# Mutational analysis of a minibinder against an HMA domain-containing protein

The starting design is a 93-residue minibinder that rests its first two helices against the target, an HMA domain-containing protein from Pseudomonadota.

Target sequence: METLTLKVDGMTCGGCVASVTRVIEALDGVAKVAVSLEQAQVVMEADTAKVDRAQLVQAIEDAGFEAT

Starting design: PPELEGLPPEVREHLRRMARRMVERMEEARGLSEEEKKELALRRMKSIKDFLKDHGYPEIGEKIMNSFRRELEKSRDRAIETEIRFLRRLRLL

Here is the predicted structure of the unmutated complex.
Amino acid sequence: METLTLKVDGMTCGGCVASVTRVIEALDGVAKVAVSLEQAQVVMEADTAKVDRAQLVQAIEDAGFEAT
Amino acid sequence: PPELEGLPPEVREHLRRMARRMVERMEEARGLSEEEKKELALRRMKSIKDFLKDHGYPEIGEKIMNSFRRELEKSRDRAIETEIRFLRRLRLL
């Protein structure tokens, strides 16, 4: 498990926190998801044998946000 | 106008971003069977439903999902054409 941090742009409301949390938690190998509107980021613990940054970015972008 | 017209502007704009992303994902499914494309279309539309639920509009989300499911089942068009037409009717494209 590694700690991963992604920048997330486009989170303008409290429902956006729930949306980002939901799409990240749905990926296998992800735990301890924490989304910050103030920091415009999501932090998680990830099993990098199961999930990589590209999958996380894609899940966030499919939800209509921007991720790096 | 579609039922989305009463939503906050920021919610509608976010849904438009989701719809543009959905179109990009349709292009990635080019080699899949028609049944697989229908399954993906339902999953993508579920993302809109779930987003609306997260933002306090679960009933609108359910109505959209049910309407799309019915249209997908009745249509003789390809799933991608049905999905695009549906998104345009919602004014998301």

On binder helix 1, His14, Arg17 and Met18 meet the target's Ala63 to Phe65 segment, while Arg21 and Arg25 form salt bridges with target Glu61 and Asp62. On helix 2, Asp50 and Asp54 pair with target Arg22, and His55 lies against target Cys13 and Gly15.

All structures, gains, losses and ties described here are computed estimates rather than measurements. Each trial mutates the best binder so far, termed the parent sequence.

## 1. S47I and D54N

Both mutations lie on helix 2, where Ser47 makes no lasting target contact and Asp54 engages target Ala18, Ser19 and Arg22. In terms of predicted binding, the pair is a large step backward. The variant cannot be placed reliably on the target, and neither mutation can be singled out.

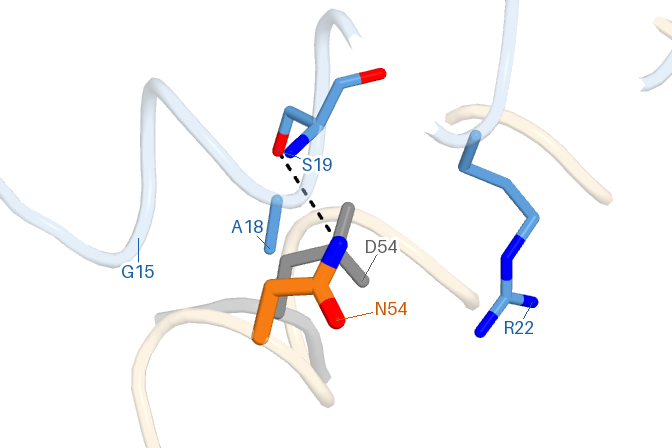
D54N near target Gly15, Ala18, Ser19 and Arg22, with the old side chain gray, the new one orange and target residues blue. These views use one predicted model apiece and draw its polar contacts as dashes; the description keeps to bonds found in a majority of the models.

## 2. D54N and P58R

The same replacement of Asp54 now accompanies one at Pro58, a helix 3 residue without persistent target contact. Carrying both, the modelled complex appears less stable than that of the parent sequence. Its geometry is too uncertain to assign new contacts.

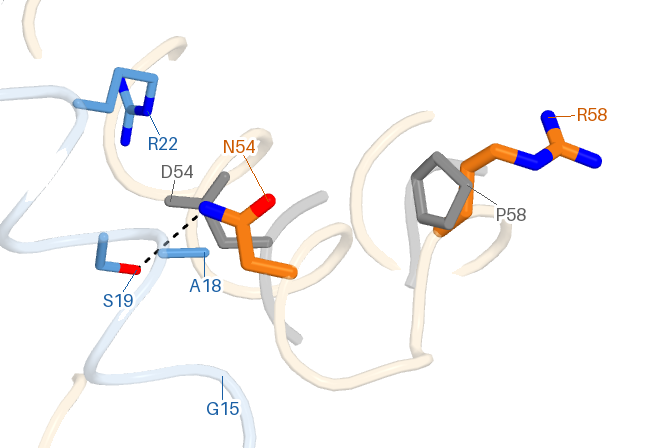
D54N and P58R, shown with target Gly15, Ala18, Ser19 and Arg22.

## 3. D54N

Alone, D54N neutralizes the carboxylate that hydrogen-bonds to target Ser19 and pairs with Arg22. The expectation is that it weakens binding. No dependable pose emerges, but the starting design plausibly relies on this salt bridge.

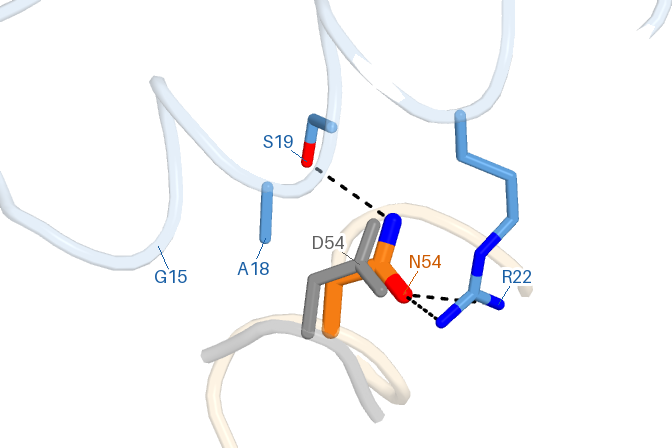
D54N beside target Gly15, Ala18, Ser19 and Arg22.

## 4. V11I and K53E

Neither Val11 on helix 1 nor Lys53 on helix 2 touches the target consistently. Predicted affinity for the variant goes up, and it becomes the parent sequence. The new residues also lack lasting contacts, and binder His55 leaves target Cys13, so contacts do not explain the gain. Charge reversal may suit target Arg22, although the two mutations are not tested separately.

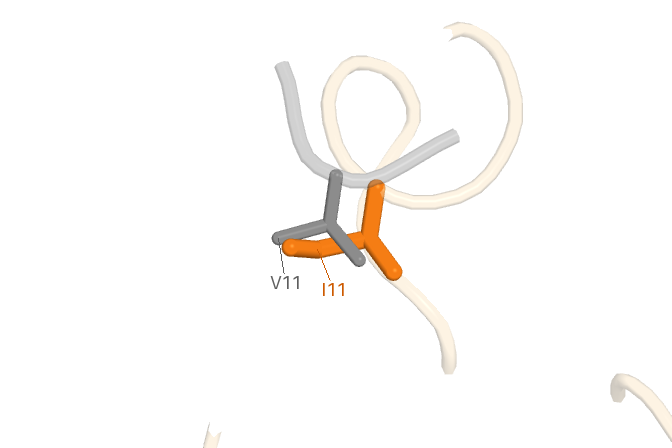
V11I, with no target residue close enough to draw.

## 5. R25N and F51H

Arg25 on helix 1 lies against target Gln58 and pairs with Asp62; Phe51 on helix 2 grazes target Ser19, Arg22, Ala63 and Phe65. The variant is predicted to bind about on par with the parent sequence and is not retained. Asn25 hydrogen-bonds to target Asp62, while His51 hydrogen-bonds to target Ser19 and rests on Phe65. These interactions may offset the lost salt bridge.

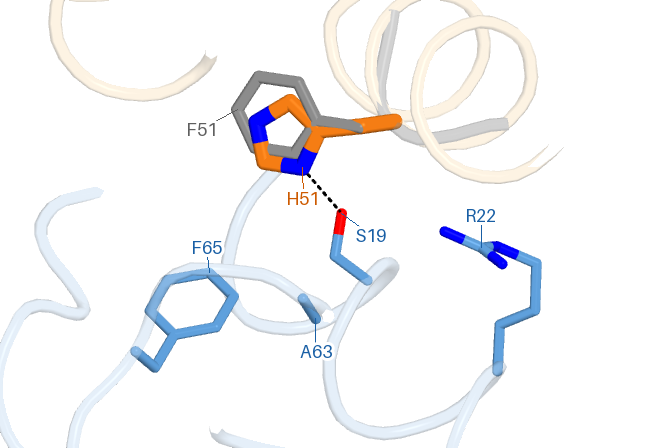
F51H among target Ser19, Arg22, Ala63 and Phe65.

## 6. S47I

Ser47, without a stable contact from helix 2, becomes a larger, hydrophobic isoleucine. As a result, computed affinity increases, and the mutation is kept. Ile47 reaches target Asp62, probably filling space that serine leaves empty. Binder Arg21 trades target Asp62 for Glu66, and binder Lys46 approaches the similarly charged target Arg22. The contrast with trial 1 suggests that the benefit depends on the surrounding sequence.

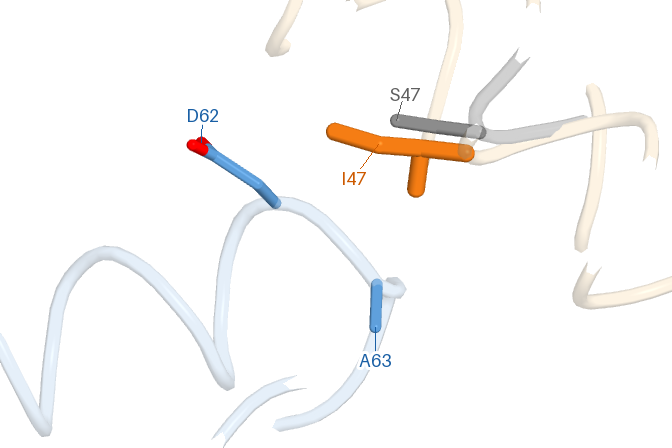
S47I beside target Asp62 and Ala63.

## 7. R44L and D54N

On helix 2, Arg44 has no regular target partner, while Asp54 still engages target Ala18, Ser19 and Arg22. For predicted binding, the pair is an improvement, and both mutations are carried forward. Leu44 brushes target Asp62. Asn54 gives up the salt bridge but keeps the hydrogen bond to target Ser19 and lies against Gly15 and Ala18. Binder Ile47 gains packing with target Val23 and Ala63, as does binder Arg25 with target Asp62. Closer packing, or the charge now supplied by binder Glu53, may make aspartate dispensable here, but neither mutation can be credited alone.

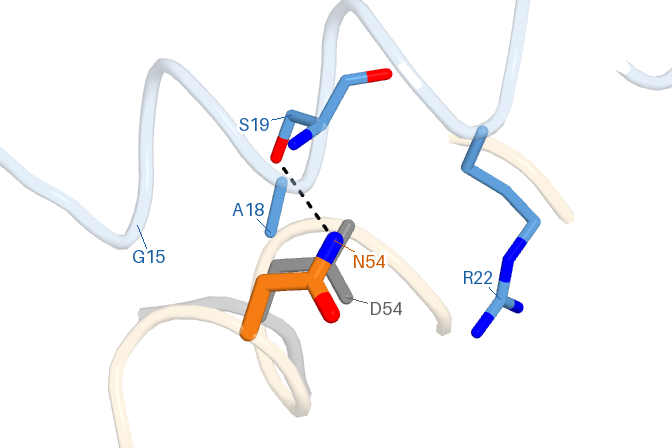
D54N with target Gly15, Ala18, Ser19 and Arg22.

## 8. F51W

Phe51, now in light contact with target Ser19, becomes tryptophan. With this mutation, the modelled complex appears far less stable. Trp51 presses more closely on target Ser19, suggesting that its larger ring crowds the site.

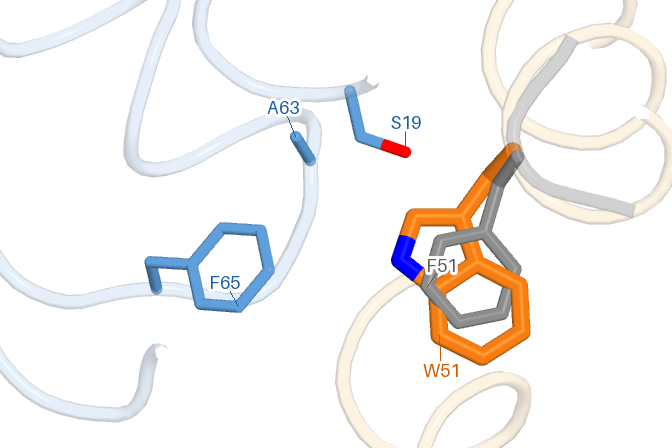
F51W near target Ser19, Ala63 and Phe65.

## 9. H55Y

His55 on helix 2 rests on target Gly15 and Cys16 and hydrogen-bonds to the latter's backbone. Tyrosine is expected to weaken binding greatly. Tyr55 keeps that bond and packs against target Cys13 and Gly15, while binder Asn54 leaves target Gly15 and hydrogen-bonds to Arg22. The longer side chain may disturb the close fit of helix 2.

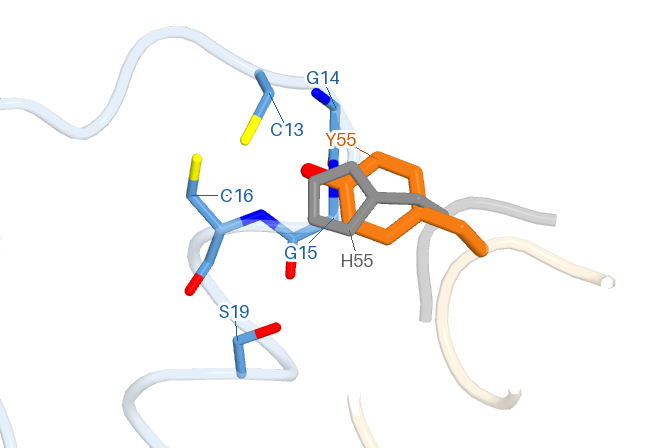
H55Y with target Cys13, Gly14, Gly15, Cys16 and Ser19.

## 10. F51N and N54T

Phe51 skims target Ser19, to which binder Asn54 hydrogen-bonds while covering target Gly15 and Ala18. Predicted affinity for the double mutant falls sharply. Both new residues hydrogen-bond to target Ser19, and Thr54 also bonds to the target's Gly15 backbone, but binder His55 loses its bond to target Cys16. The added polar contacts may not repay the cost of shedding water, though responsibility cannot be divided.

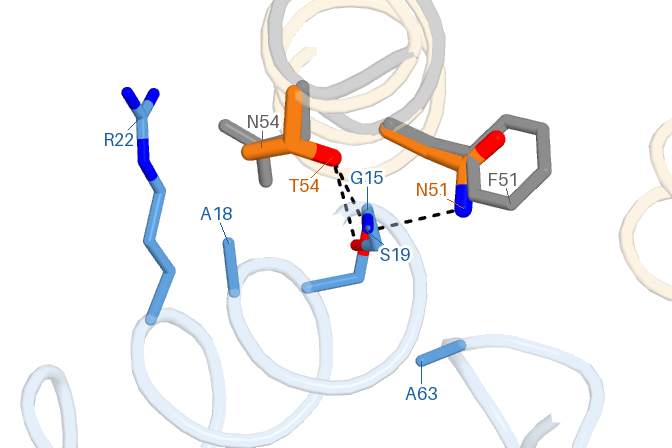
N54T and F51N with target Gly15, Ala18, Ser19, Arg22 and Ala63.

## 11. N54Y

Tyrosine replaces the compact Asn54, which contacts target Gly15, Ala18 and Ser19. This binder is predicted to be much looser than the parent sequence. Tyr54 lies on target Ala18 and Arg22 without bonding to Ser19, and binder His55 loses its bond to target Cys16. The ring is probably too bulky to sit so near the target helix.

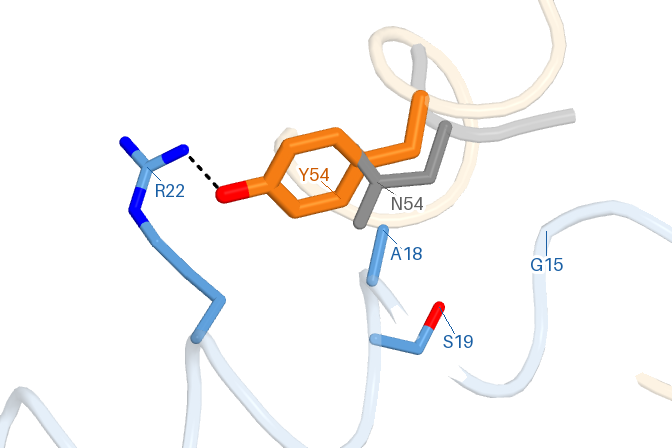
N54Y beside target Gly15, Ala18, Ser19 and Arg22.

## 12. R21E

This mutation reverses the charge of Arg21 on helix 1, which forms salt bridges with target Glu61 and Asp62. In consequence, computed affinity decreases steeply. The binding pose becomes uncertain, and repulsion from this acidic patch is the likely cause.

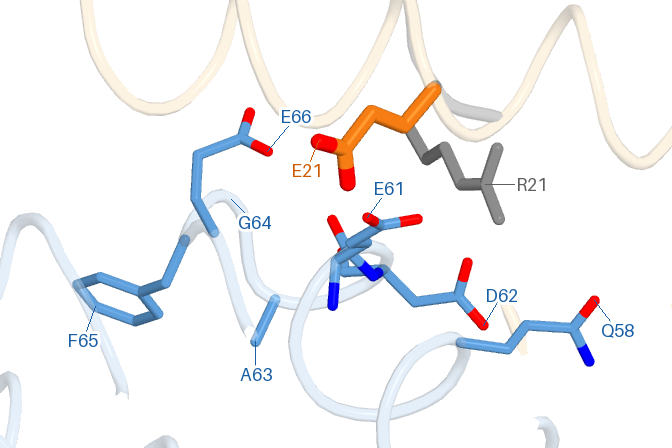
R21E laid onto the parent's pose, with target Gln58 and Glu61 through Glu66.

## 13. F51V

Phe51, lightly touching target Ser19, is shortened to valine. In terms of predicted binding, this is a step backward. Val51 only grazes target Ser19 and Ala63, while binder Ile47 and Arg25 lose packing against target Val23 and Asp62, respectively. Together with F51W, this suggests that a single ring is the size that best seats the neighbouring residues.

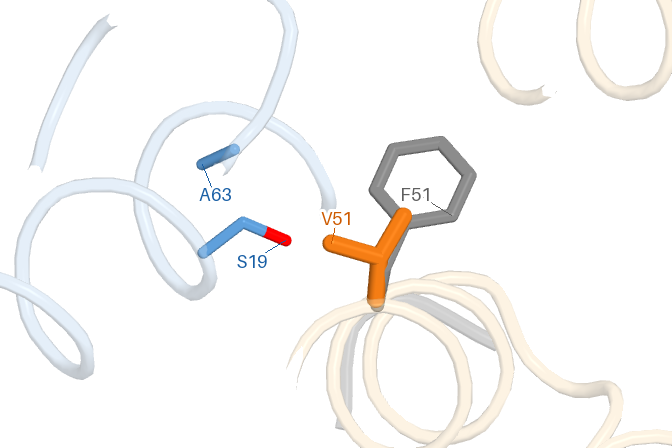
F51V near target Ser19 and Ala63.

## 14. I47K

Ile47 nestles against target Val23, Asp62 and Ala63. Carrying lysine there, the modelled complex appears much less stable. Lys47 touches target Asp62 without forming a salt bridge and loses Val23 and Ala63, so the site seems to prefer hydrophobic packing despite the nearby acid.

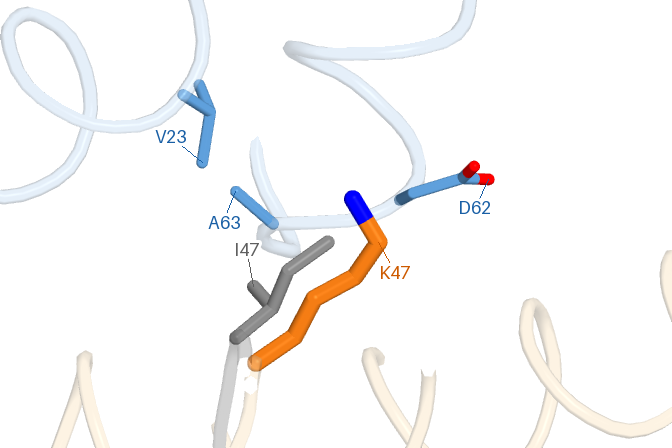
I47K among target Val23, Asp62 and Ala63.

## 15. F51W and N54D

Phe51 and Asn54 both meet target Ser19, the former lightly and the latter through a hydrogen bond. The expectation is that these mutations weaken binding severely. Asp54 restores the salt bridge to target Arg22, but Trp51 makes only glancing contacts and binder Ile47 loses target Val23 and Ala63. Since F51W alone is very costly, the result says little about aspartate.

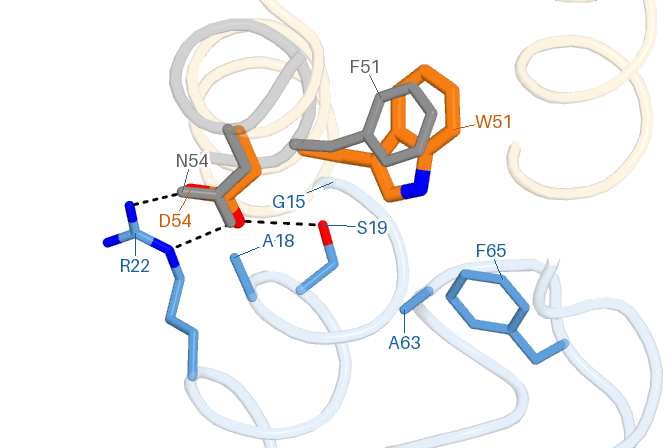
N54D and F51W with target Gly15, Ala18, Ser19, Arg22, Ala63 and Phe65.

## 16. A79S

Ala79 lies in a binder loop without sustained target contact. Predicted affinity for the serine variant rises, and it becomes the parent sequence. Ser79 likewise stays off the target, although binder Arg17 regains its hydrogen bond to the backbone of target Gly64. The effect is presumably indirect, by a route the contacts do not reveal.

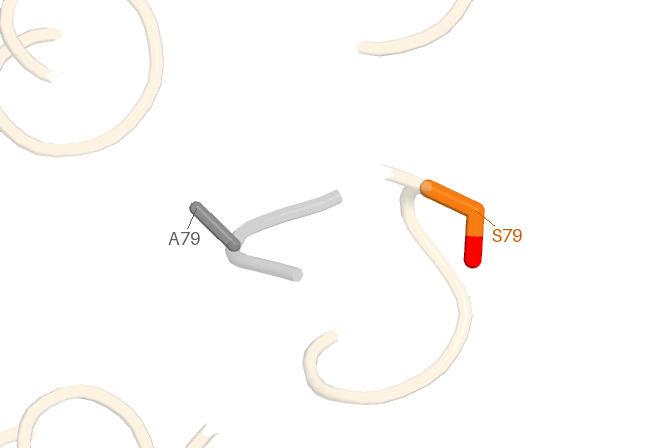
A79S, with the old binder laid onto the new pose and no target residue close enough to draw.

## 17. I47M and D50P

On helix 2, Ile47 contacts target Val23, Asp62 and Ala63, and Asp50 pairs with target Arg22. The variant is predicted to bind far more loosely than the parent sequence. Met47 retains only target Asp62, and the salt bridges from binder positions 50 and 53 to target Arg22 disappear. Proline may also distort the helix, although either mutation could contribute.

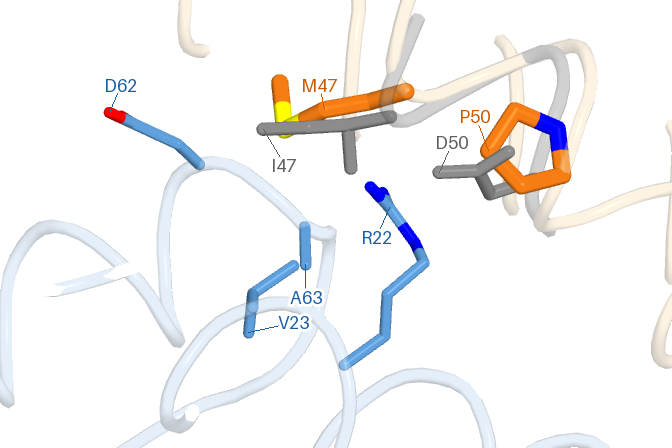
I47M and D50P with target Arg22, Val23, Asp62 and Ala63.

## 18. R17M and I47H

Arg17 on helix 1 hydrogen-bonds to the backbone of target Gly64, while binder Ile47 sits against target Val23, Asp62 and Ala63. As a result of replacing both, computed affinity drops markedly. Met17 merely brushes target Gly64, and His47 keeps only target Val23. The lost hydrogen bond and reduced packing may both matter.

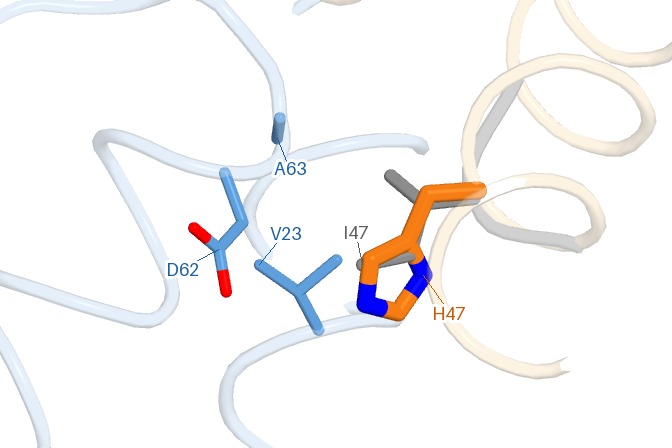
I47H near target Val23, Asp62 and Ala63.

## The final design and the target's preferences

The best design, from trial 16, carries V11I, R44L, S47I, K53E, D54N and A79S. Its interface is confidently modelled, and it is predicted to bind far better than the starting design.

Final sequence: PPELEGLPPEIREHLRRMARRMVERMEEARGLSEEEKKELALRLMKIIKDFLENHGYPEIGEKIMNSFRRELEKSRDRSIETEIRFLRRLRLL

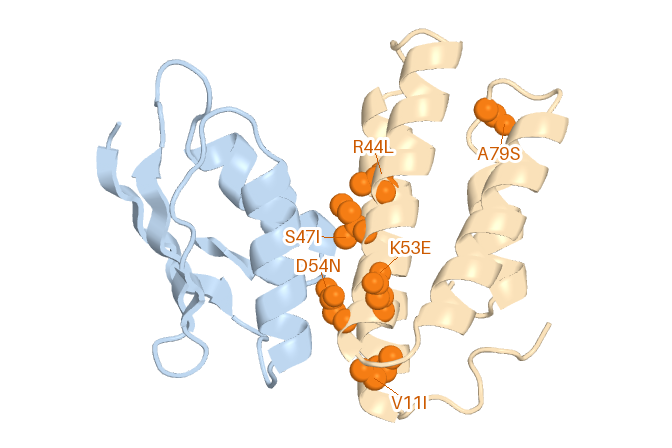
The final complex, with the target pale blue, the binder pale orange and side chains that differ from the start as orange spheres.

The predictions favor complementary charges around a hydrophobic centre. Binder Arg21 and Arg25 meet the target's acidic Glu61 and Asp62, while binder Asp50 and Glu53 pair with target Arg22. Between these patches, isoleucine at binder position 47 fits target Val23, Asp62 and Ala63, with Leu44 alongside and a medium-sized ring preferred at position 51.

At the edges, binder His14 and Arg17 hydrogen-bond to the backbone of target Ala63 and Gly64, with binder Met18 packed nearby. Compact polar residues at binder positions 54 and 55 suit the target helix from Gly15 to Ser19, although the merit of asparagine over aspartate at 54 appears to depend on the accompanying mutations.

The predictions disfavor an acid at binder position 21, lysine at 47, tryptophan or valine at 51, and tyrosine at 54 or 55. Proline at 50 and removal of Arg17 are also suspect, though each is tested only alongside another mutation.